# Mutations in an antibody Fv modelled against a Sphingomonas DUF1905 protein

The target was a DUF1905 domain-containing protein from an unclassified Sphingomonas, possibly a single domain of it. Its site spanned strands bearing exposed aromatic side chains, along with neighbouring loops and helices rich in arginine and lysine.

Target sequence: MTDSDDPTHEFETALWRWTPEPPAKGSWHFVTIDGEAADAIRALGFERRMLGGARGFGAVRLRASVNGVPFETSAFPQKESGGYLLPVKAAVRKAAGVGEGDLVTIGLWA

Starting Fv: VH: EVQLVESGGGLVQPGGSLRLSCAASGFTIIPASMHWVRQAPGKGLEWVASIRPFFGIISYADSVKGRFTISADTSKNTAYLQMNSLRAEDTAVYYCARDDPDFSDDDDYFDYWGQGTLVTVSS VL: DIQMTQSPSSLSASVGDRVTITCRASQSISSWLAWYQQKPGKAPKLLIYSASSLASGVPSRFSGSRSGTDFTLTISSLQPEDFATYYCQQYFDDIRTFGQGTKVEIK

The two are predicted to dock like this:
Amino acid sequence: MTDSDDPTHEFETALWRWTPEPPAKGSWHFVTIDGEAADAIRALGFERRMLGGARGFGAVRLRASVNGVPFETSAFPQKESGGYLLPVKAAVRKAAGVGEGDLVTIGLWA
Amino acid sequence: EVQLVESGGGLVQPGGSLRLSCAASGFTIIPASMHWVRQAPGKGLEWVASIRPFFGIISYADSVKGRFTISADTSKNTAYLQMNSLRAEDTAVYYCARDDPDFSDDDDYFDYWGQGTLVTVSS
Amino acid sequence: DIQMTQSPSSLSASVGDRVTITCRASQSISSWLAWYQQKPGKAPKLLIYSASSLASGVPSRFSGSRSGTDFTLTISSLQPEDFATYYCQQYFDDIRTFGQGTKVEIK
Repeated sequence: MTDSDDPTHEFETALWRWTPEPPAKGSWHFVTIDGEAADAIRALGFERRMLGGARGFGAVRLRASVNGVPFETSAFPQKESGGYLLPVKAAVRKAAGVGEGDLVTIGLWA
Repeated sequence: EVQLVESGGGLVQPGGSLRLSCAASGFTIIPASMHWVRQAPGKGLEWVASIRPFFGIISYADSVKGRFTISADTSKNTAYLQMNSLRAEDTAVYYCARDDPDFSDDDDYFDYWGQGTLVTVSS
Repeated sequence: DIQMTQSPSSLSASVGDRVTITCRASQSISSWLAWYQQKPGKAPKLLIYSASSLASGVPSRFSGSRSGTDFTLTISSLQPEDFATYYCQQYFDDIRTFGQGTKVEIK
């Protein structure tokens, strides 16, 4: 795949964990995306809405990597910051050997 | 065990209203997204609406926008579809469906479906 | 909206046949495509996600593939329980869309 070799944006950030209030169970693991990377995601989402007809509102499907481990996911808008949250699924965390609190290198194809 | 149970279907006149409920058990709807998909008699599947409660993201099909409202009550682990200004073409079995609530497996396809509830809009 | 054009609309086949169903997306959706099976009077059941990944508990005779915007569901050796209607569905966009369905009937 010609556009898959190098990410368009690469940066280091912390992996963090969100859990619901008890008694609910489960968790999310996220990285927070801001700055130029967030701008690129926002532009990608807008471009898709304008070029492809009606599209979803907010979430942006994209290819990402964590410490070089590739996966496809969605970037979700974060209300407070105007940035995005990128969930990092368990299979990716296991393959990359990372967990809550670790600094990770994020690649985005945006 | 994951279960989705729809209720609230029935017979209603054109212009009327109904509220569908989708009670979820075996998972928490906050991290998941919940969806309504309908199927008119003898027809294919049509997506209707989606909600991701954690992110506050709501989407509607053009055919229902402005008439239907999807919502969630996270304290009751239940999604709702408020249907107003009903038309004959809204007659269908309404399914609720989820995508993965545990973001450890954050896939966005409909892995579990309810049994459906019939809505009939007829004079 | 992203339109999904599914073909054929119906087919007749015998137990043991290889069956191929196709879906074409109106634009690139990467691999964000699912296949569902629906039997009369029942809710749909997930078969394939991410274009080619088998859902849990789905027999290995089912497979999915992608070539650009063309997606294929293959049943390598049709069994009696496989006579059903099959739907593709894109989940690239929050506005989800289904193909119109393919009814697989016993010949």

All structures and binding effects were computed, not measured. The prefixes H: and L: mark the binder's heavy and light chains, numbered sequentially rather than by an antibody scheme; unprefixed residues belong to the target. Each mutant was compared with the template, the best design so far, and its mutations were kept only where stated.

## H:Pro31 to Ala, H:Phe55 to His, L:Tyr91 to Ser

H:Pro31 in CDR-H1 rested on Trp28, H:Phe55 in CDR-H2 lay against Trp28, Phe30 and Phe76, and the backbone of L:Tyr91 in CDR-L3 hydrogen-bonded to Arg61. Replacing all three was predicted to impair binding. No reliable pose emerged. Polar histidine may have suited the aromatic patch poorly, but its effect was not isolated.

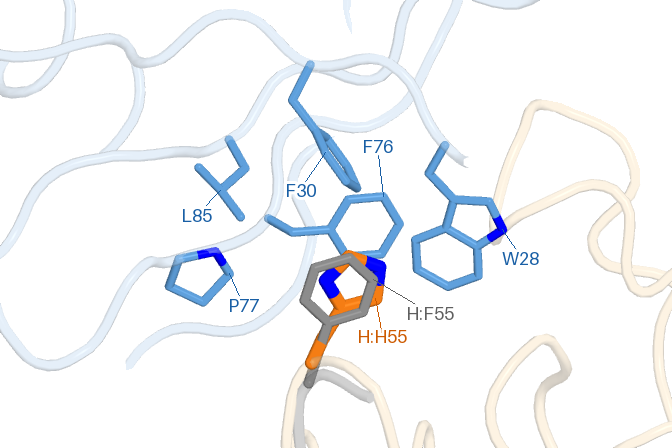
H:Phe55 to His beside Trp28, Phe30 and Phe76, with the old side chain gray, the new one orange and target residues blue. Only one of the repeated predictions is pictured each time, with dashes for its possible hydrogen bonds; the description keeps to bonds found in a majority of the models.

## H:Phe55 to Leu, H:Asp107 to Leu, L:Ser31 to Ala

H:Phe55 sat in the aromatic patch, while H:Asp107 in CDR-H3 grazed Lys89 and L:Ser31 in CDR-L1 grazed Glu72. This mutant was predicted to impair binding and could not be placed with confidence. Leucine is hydrophobic but lacks a flat ring, a possible cost alongside the loss of an acid near Lys89.

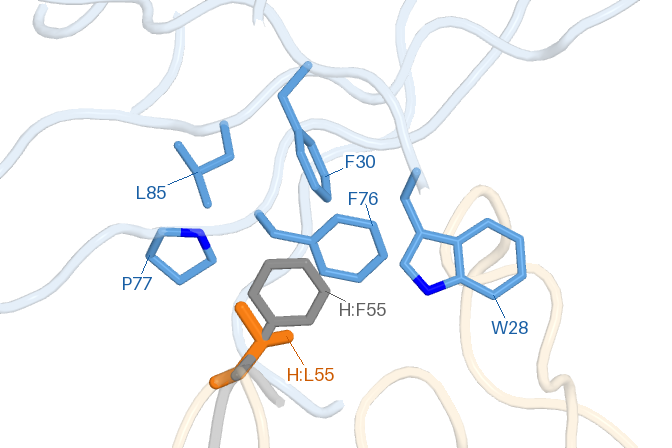
H:Phe55 to Leu among Trp28, Phe30, Phe76, Pro77 and Leu85.

## H:Phe55 to Leu, L:Ser30 to Asn, L:Ile95 to Val

Here the H:Phe55 mutation accompanied changes to L:Ser30, which hydrogen-bonded to Glu72, and L:Ile95, which leaned on Arg55. The combination was predicted to impair binding, again leaving the pose uncertain. Both companion mutations were conservative, which cast suspicion on the missing ring without proving it responsible.

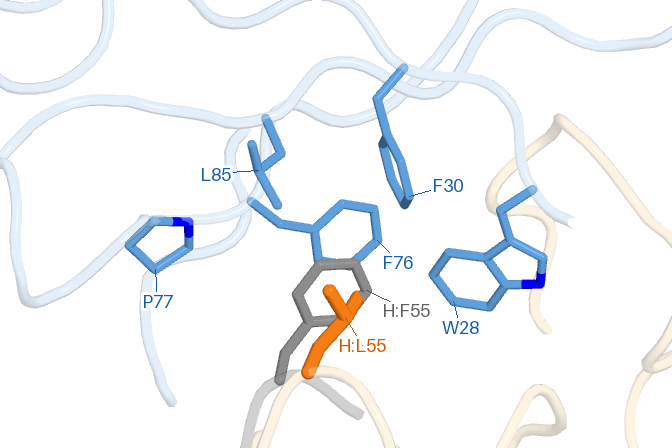
H:Phe55 to Leu, shown with Trp28, Phe30 and Phe76.

## H:Pro31 to Ala, H:Ser33 to Gly, H:Arg52 to Tyr

H:Pro31 touched Trp28, and H:Ser33 had no steady partner. H:Arg52 in CDR-H2 contacted Phe76 but lay near the like-charged Arg61. Predicted binding was essentially unchanged. H:Ala31 still reached Trp28, H:Gly33 and H:Tyr52 made no lasting contacts, and H:Asp106 no longer rested against Lys89. Relief of repulsion may have offset the lost packing.

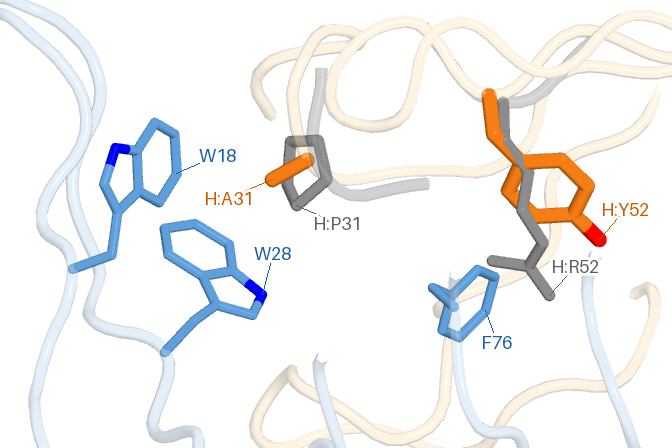
H:Pro31 to Ala and H:Arg52 to Tyr near Trp18, Trp28 and Phe76.

## H:Ile58 to Leu

H:Ile58 in CDR-H2 only brushed the target's Phe57. Its isomer left predicted binding about the same. Leucine made no steady contact, consistent with a peripheral position. Elsewhere, L:Asp93 gained a salt bridge with Arg49, while H:Asp106 lost its packing against Lys89.

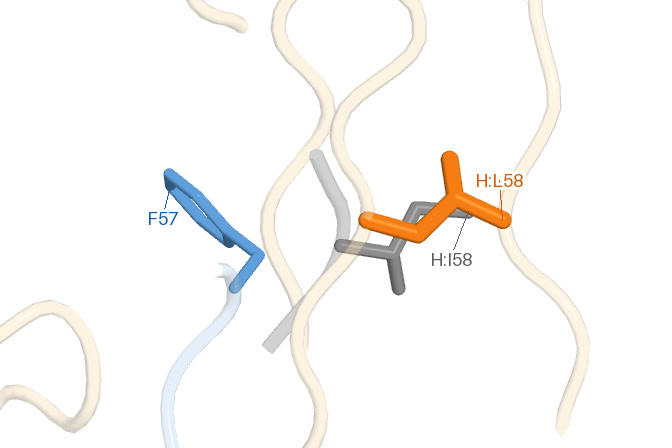
H:Ile58 to Leu beside the target's Phe57.

## H:Pro31 to Leu

The compact ring of H:Pro31 rested on Trp28 alone. Leucine was predicted to improve binding, and this mutant became the template. H:Leu31 reached both Trp18 and Trp28, suggesting that a longer hydrophobic side chain covered more of the two indole rings. L:Asp1 also formed a salt bridge with Arg55, and H:Phe54 lost contact with Phe30.

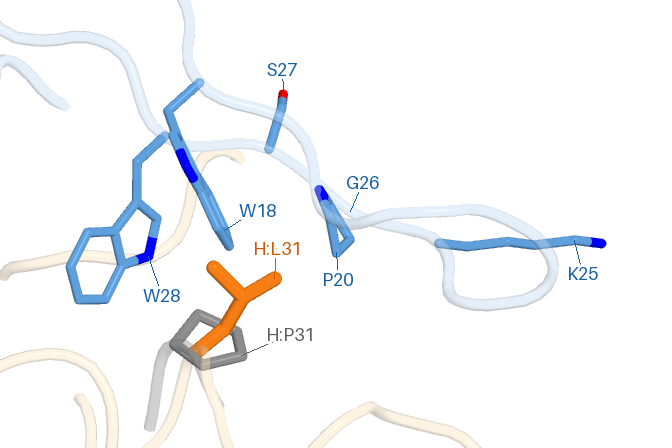
H:Pro31 to Leu with Trp18, Pro20 and the Lys25–Trp28 segment.

## H:Phe103 to Glu, L:Phe92 to Trp, L:Ile95 to Leu

H:Phe103 in CDR-H3 contacted Trp28, Phe76 and Pro87. In CDR-L3, L:Phe92 lay against Arg48 and Arg61, and L:Ile95 against Arg55. Together, the mutations had little predicted effect on binding. The pose shifted, with H:Glu103 meeting Ala90 and hydrogen-bonding to it through the backbone. L:Trp92 kept both arginines, but L:Leu95 lost Arg55. New heavy-chain packing on Trp28, Phe30 and Phe76 may have balanced the CDR-L3 losses.

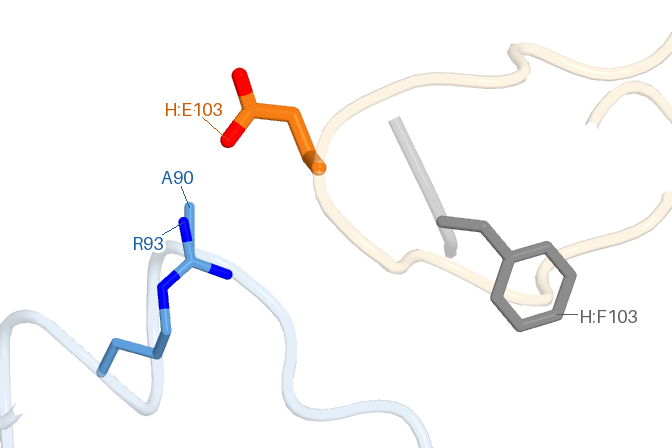
H:Phe103 to Glu near Ala90 and Arg93, with the old binder overlaid on the new pose.

## H:Phe103 to Glu

This single mutation removed the ring that touched Trp28, Phe76 and Pro87. The predicted effect on binding was neutral. Glutamate formed a salt bridge with Arg93, while H:Ser104 settled on Trp28, H:Ile57 on Phe76 and H:Phe54 on Phe30. These contacts apparently compensated for the ring.

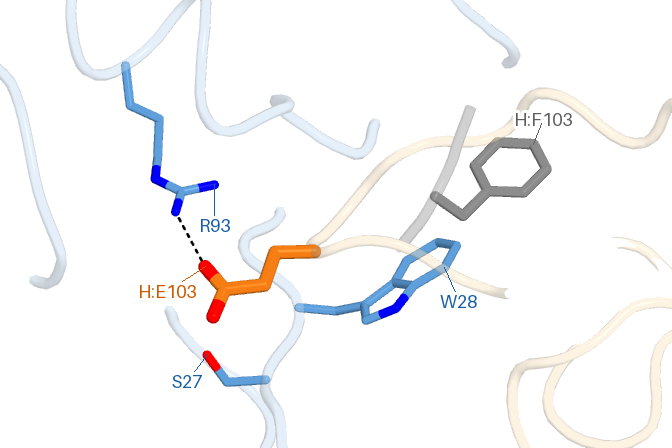
H:Phe103 to Glu with Ser27, Trp28 and Arg93, the old binder superposed on the new pose.

## H:Arg52 to Tyr

H:Arg52 touched Phe76 while holding a positive charge near Arg61. Tyrosine made no appreciable difference to predicted binding. It preserved the Phe76 contact without the charge, so the repulsion had probably cost little.

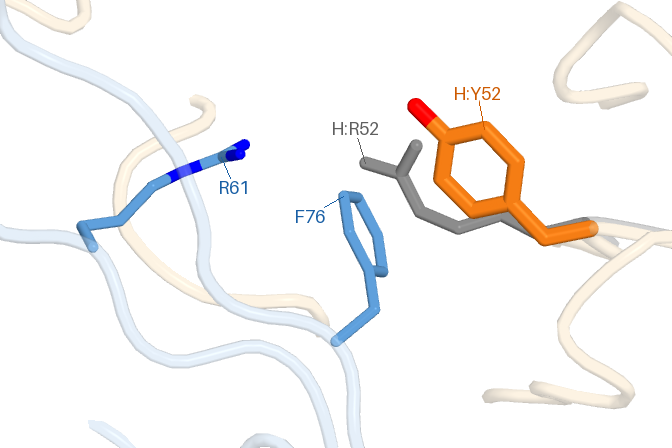
H:Arg52 to Tyr near Arg61 and Phe76.

## H:Ile58 to Thr

H:Ile58 had no steady target contact in this template. Threonine was predicted to impair binding. It made no contact either, but the pose moved: H:Asp106 paired with Arg61, while the H:Phe103 contact with Pro87 and the L:Asp1 bridge to Arg55 disappeared. Local contacts did not explain the result. Since leucine had been tolerated, a hydrophobic residue may have supported the loop.

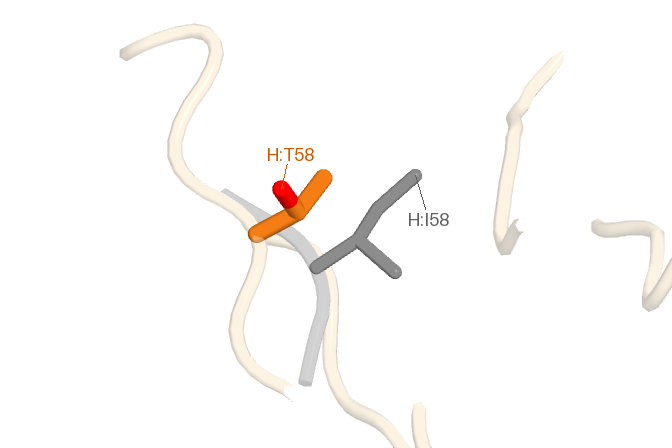
H:Ile58 to Thr, with no target residue near enough to draw.

## L:Asp94 to Gly

L:Asp94 in CDR-L3 lay against Gly56 and hydrogen-bonded to the backbone of Phe57. Removing its side chain was predicted to impair binding. Glycine only grazed Arg55, and several heavy-chain contacts rearranged, with H:Ile30 leaving Trp18. The lost hydrogen bond and added flexibility probably loosened the hold on this target loop.

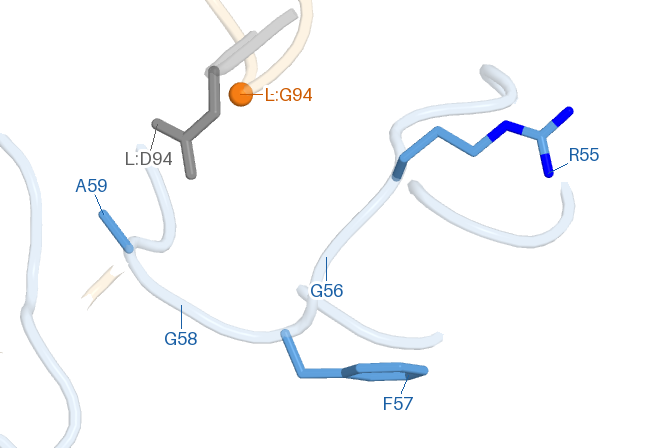
L:Asp94 to Gly alongside the target's Arg55–Ala59 segment.

## H:Phe55 to Leu, L:Trp32 to Glu, L:Asp94 to Gly

H:Phe55 contacted Phe30, Phe76 and Leu85, and L:Asp94 held Gly56 and Phe57. L:Trp32 in CDR-L1 covered Arg61, Glu72 and Thr73 and hydrogen-bonded to Glu72. The triple mutant was predicted to impair binding severely. No dependable pose was found. Beyond the known cost of L:Gly94, two aromatic side chains were gone, and L:Glu32 may have been repelled by Glu72.

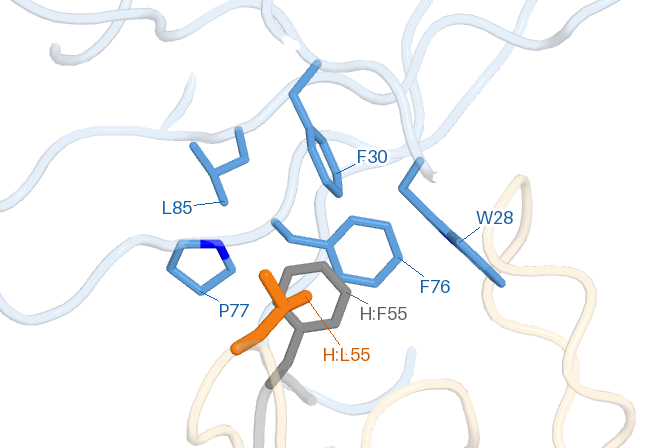
H:Phe55 to Leu against Phe30, Phe76 and Leu85.

## H:Arg52 to Tyr, H:Ile57 to Leu, H:Phe103 to Glu

H:Arg52 touched Phe76, H:Ile57 in CDR-H2 skimmed Phe57, Gly58, Ala59 and Phe76, and H:Phe103 contacted Trp28, Phe76 and Pro87. This set was predicted to improve binding, and all three mutations entered the template. H:Tyr52 and H:Leu57 both packed against Phe57 and Phe76, the leucine also reached Pro77, and H:Glu103 paired with Arg93. The tyrosine and glutamate had each been neutral alone, so the gain may have come from the leucine or from the combination.

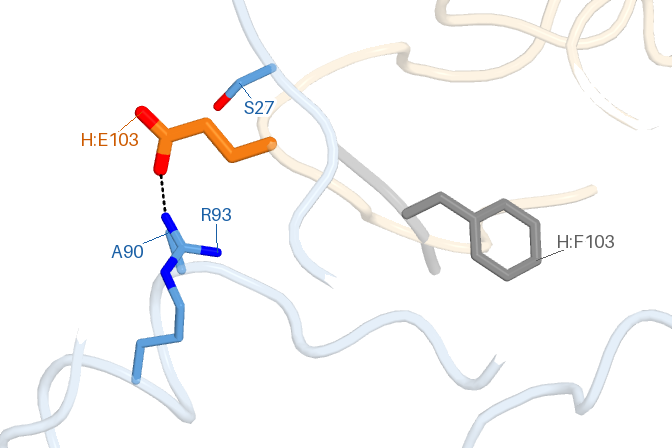
H:Phe103 to Glu near Ser27, Ala90 and Arg93, with the old binder fitted onto the new pose.

## H:Asp102 to Ser

H:Asp102 in CDR-H3 had no steady partner on the target. Serine was predicted to improve binding and was carried into the template. It hydrogen-bonded to the Ser27 backbone and rested on Trp28, while H:Ile30 gained a backbone hydrogen bond to Trp28. A small, neutral side chain probably approached this surface more easily than a carboxylate, which is costly to strip of water. The gain came despite the loss of heavy-chain contacts with Phe57.

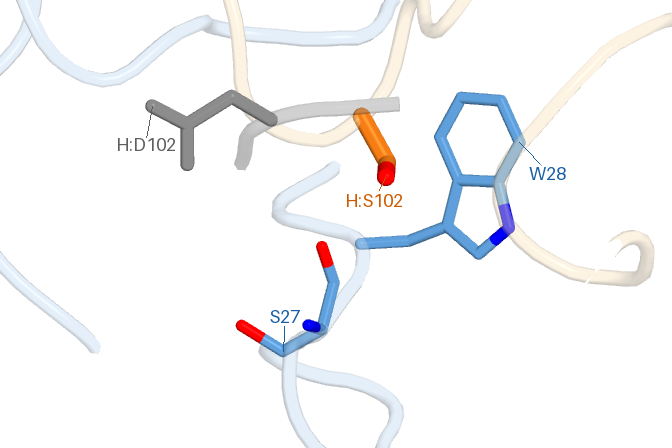
H:Asp102 to Ser beside Ser27 and Trp28.

## H:Leu31 to Ala

H:Leu31 now touched Trp18, Pro20, Gly26, Ser27 and Trp28. Shortening it was predicted to impair binding greatly. Alanine kept only Trp18 and Pro20, and renewed CDR-H2 packing on Phe57 did not compensate. Alanine had been tolerated in a mutant replacing proline, but a methyl group apparently could not fill the space that leucine occupied.

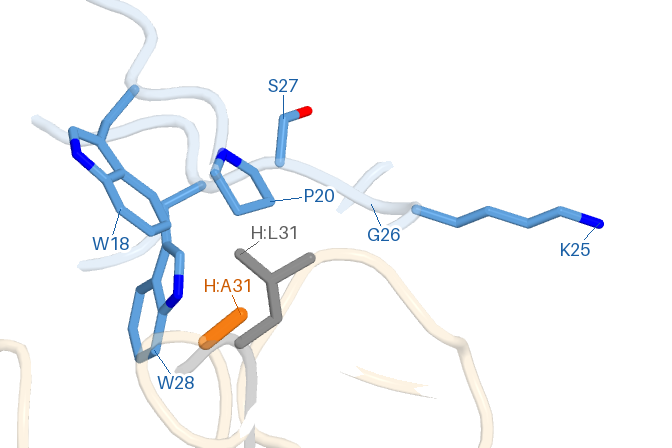
H:Leu31 to Ala among Trp18, Pro20, Gly26, Ser27 and Trp28.

## H:Gly56 to Lys

H:Gly56 in CDR-H2 lay at the fringe of the interface, just reaching Lys79. Predicted binding held steady with lysine. The contact stayed marginal, which probably limited repulsion. Elsewhere, H:Glu103 met Trp28 and H:Tyr109 hydrogen-bonded to Lys89, while L:Trp32 lost its bond to Glu72.

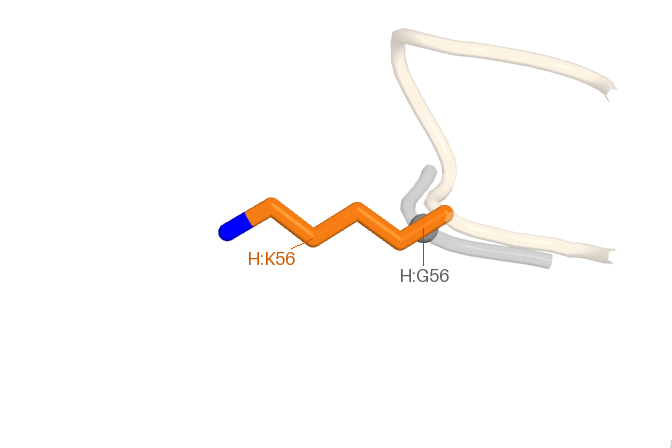
H:Gly56 to Lys, with no target residue within drawing range.

## H:Phe54 to Tyr, H:Leu57 to Phe, H:Glu103 to Gln

H:Phe54 in CDR-H2 lay against Trp18, Trp28 and Phe30, H:Leu57 touched Phe76 and Pro77, and H:Glu103 grazed Ser27 and Ala90. These mutations were predicted to impair binding. H:Tyr54 kept its partners, H:Phe57 added the target's Phe57, and H:Gln103 reached Pro87, so the contacts did not account for the decline. A buried hydroxyl, crowding or the lost charge could each have contributed.

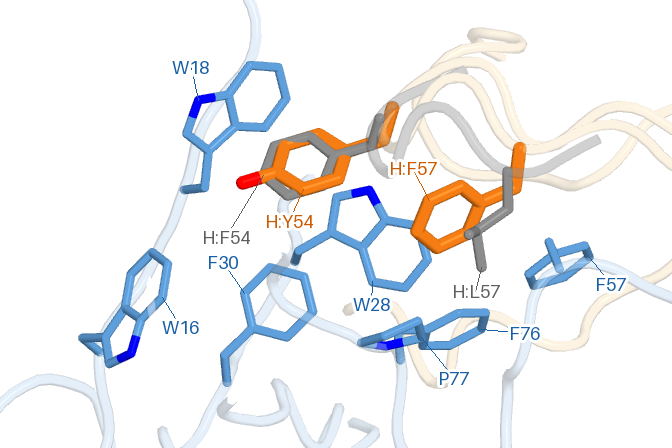
H:Phe54 to Tyr and H:Leu57 to Phe near Trp18, Trp28, Phe30, Phe57, Phe76 and Pro77.

## The final design

The best design carried H:Pro31 to Leu, H:Arg52 to Tyr, H:Ile57 to Leu, H:Asp102 to Ser and H:Phe103 to Glu. It was predicted to bind far better than the starting Fv, with a confidently modelled interface.

Final Fv: VH: EVQLVESGGGLVQPGGSLRLSCAASGFTIILASMHWVRQAPGKGLEWVASIYPFFGLISYADSVKGRFTISADTSKNTAYLQMNSLRAEDTAVYYCARDDPSESDDDDYFDYWGQGTLVTVSS VL: DIQMTQSPSSLSASVGDRVTITCRASQSISSWLAWYQQKPGKAPKLLIYSASSLASGVPSRFSGSRSGTDFTLTISSLQPEDFATYYCQQYFDDIRTFGQGTKVEIK

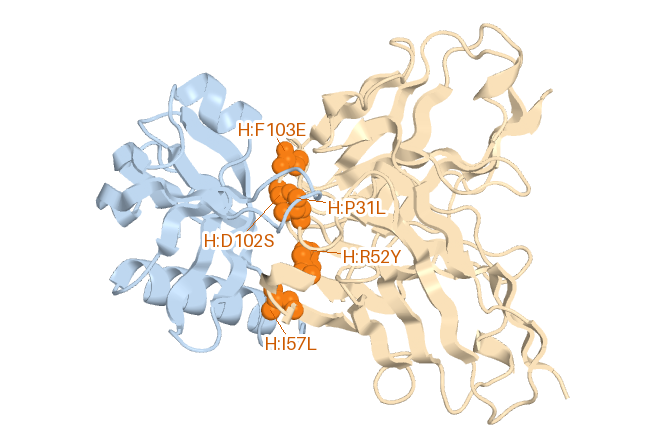
The final complex, with the target pale blue, the binder pale orange and side chains that differ from the start as orange spheres.

## What the predictions favored

The predictions favored hydrophobic coverage of Trp18, Trp28, Phe30 and Phe76. The clearest single-mutation evidence supported leucine at H:31, spanning both tryptophans, and a small, neutral hydrogen-bond donor at H:102, facing Ser27. Phenylalanines at H:54 and H:55 covered the aromatic patch, although neither was mutated alone. H:Tyr52, H:Leu57 and H:Glu103 were favored as a set.

Around this patch, the models placed acids against basic residues: H:Asp108 with Arg61, H:Asp107 with Lys89 and L:Asp94 with Arg49. L:Trp32 covered Arg61 and, with L:Ser30, hydrogen-bonded to Glu72. Of these positions, only L:94 was tested singly.

The predictions argued against shortening H:Leu31, placing glycine at L:94 or placing threonine at H:58. They also cautioned against replacing H:Phe55, since every mutant lacking it lost a reliable pose. Additional contacts alone did not guarantee better predicted binding.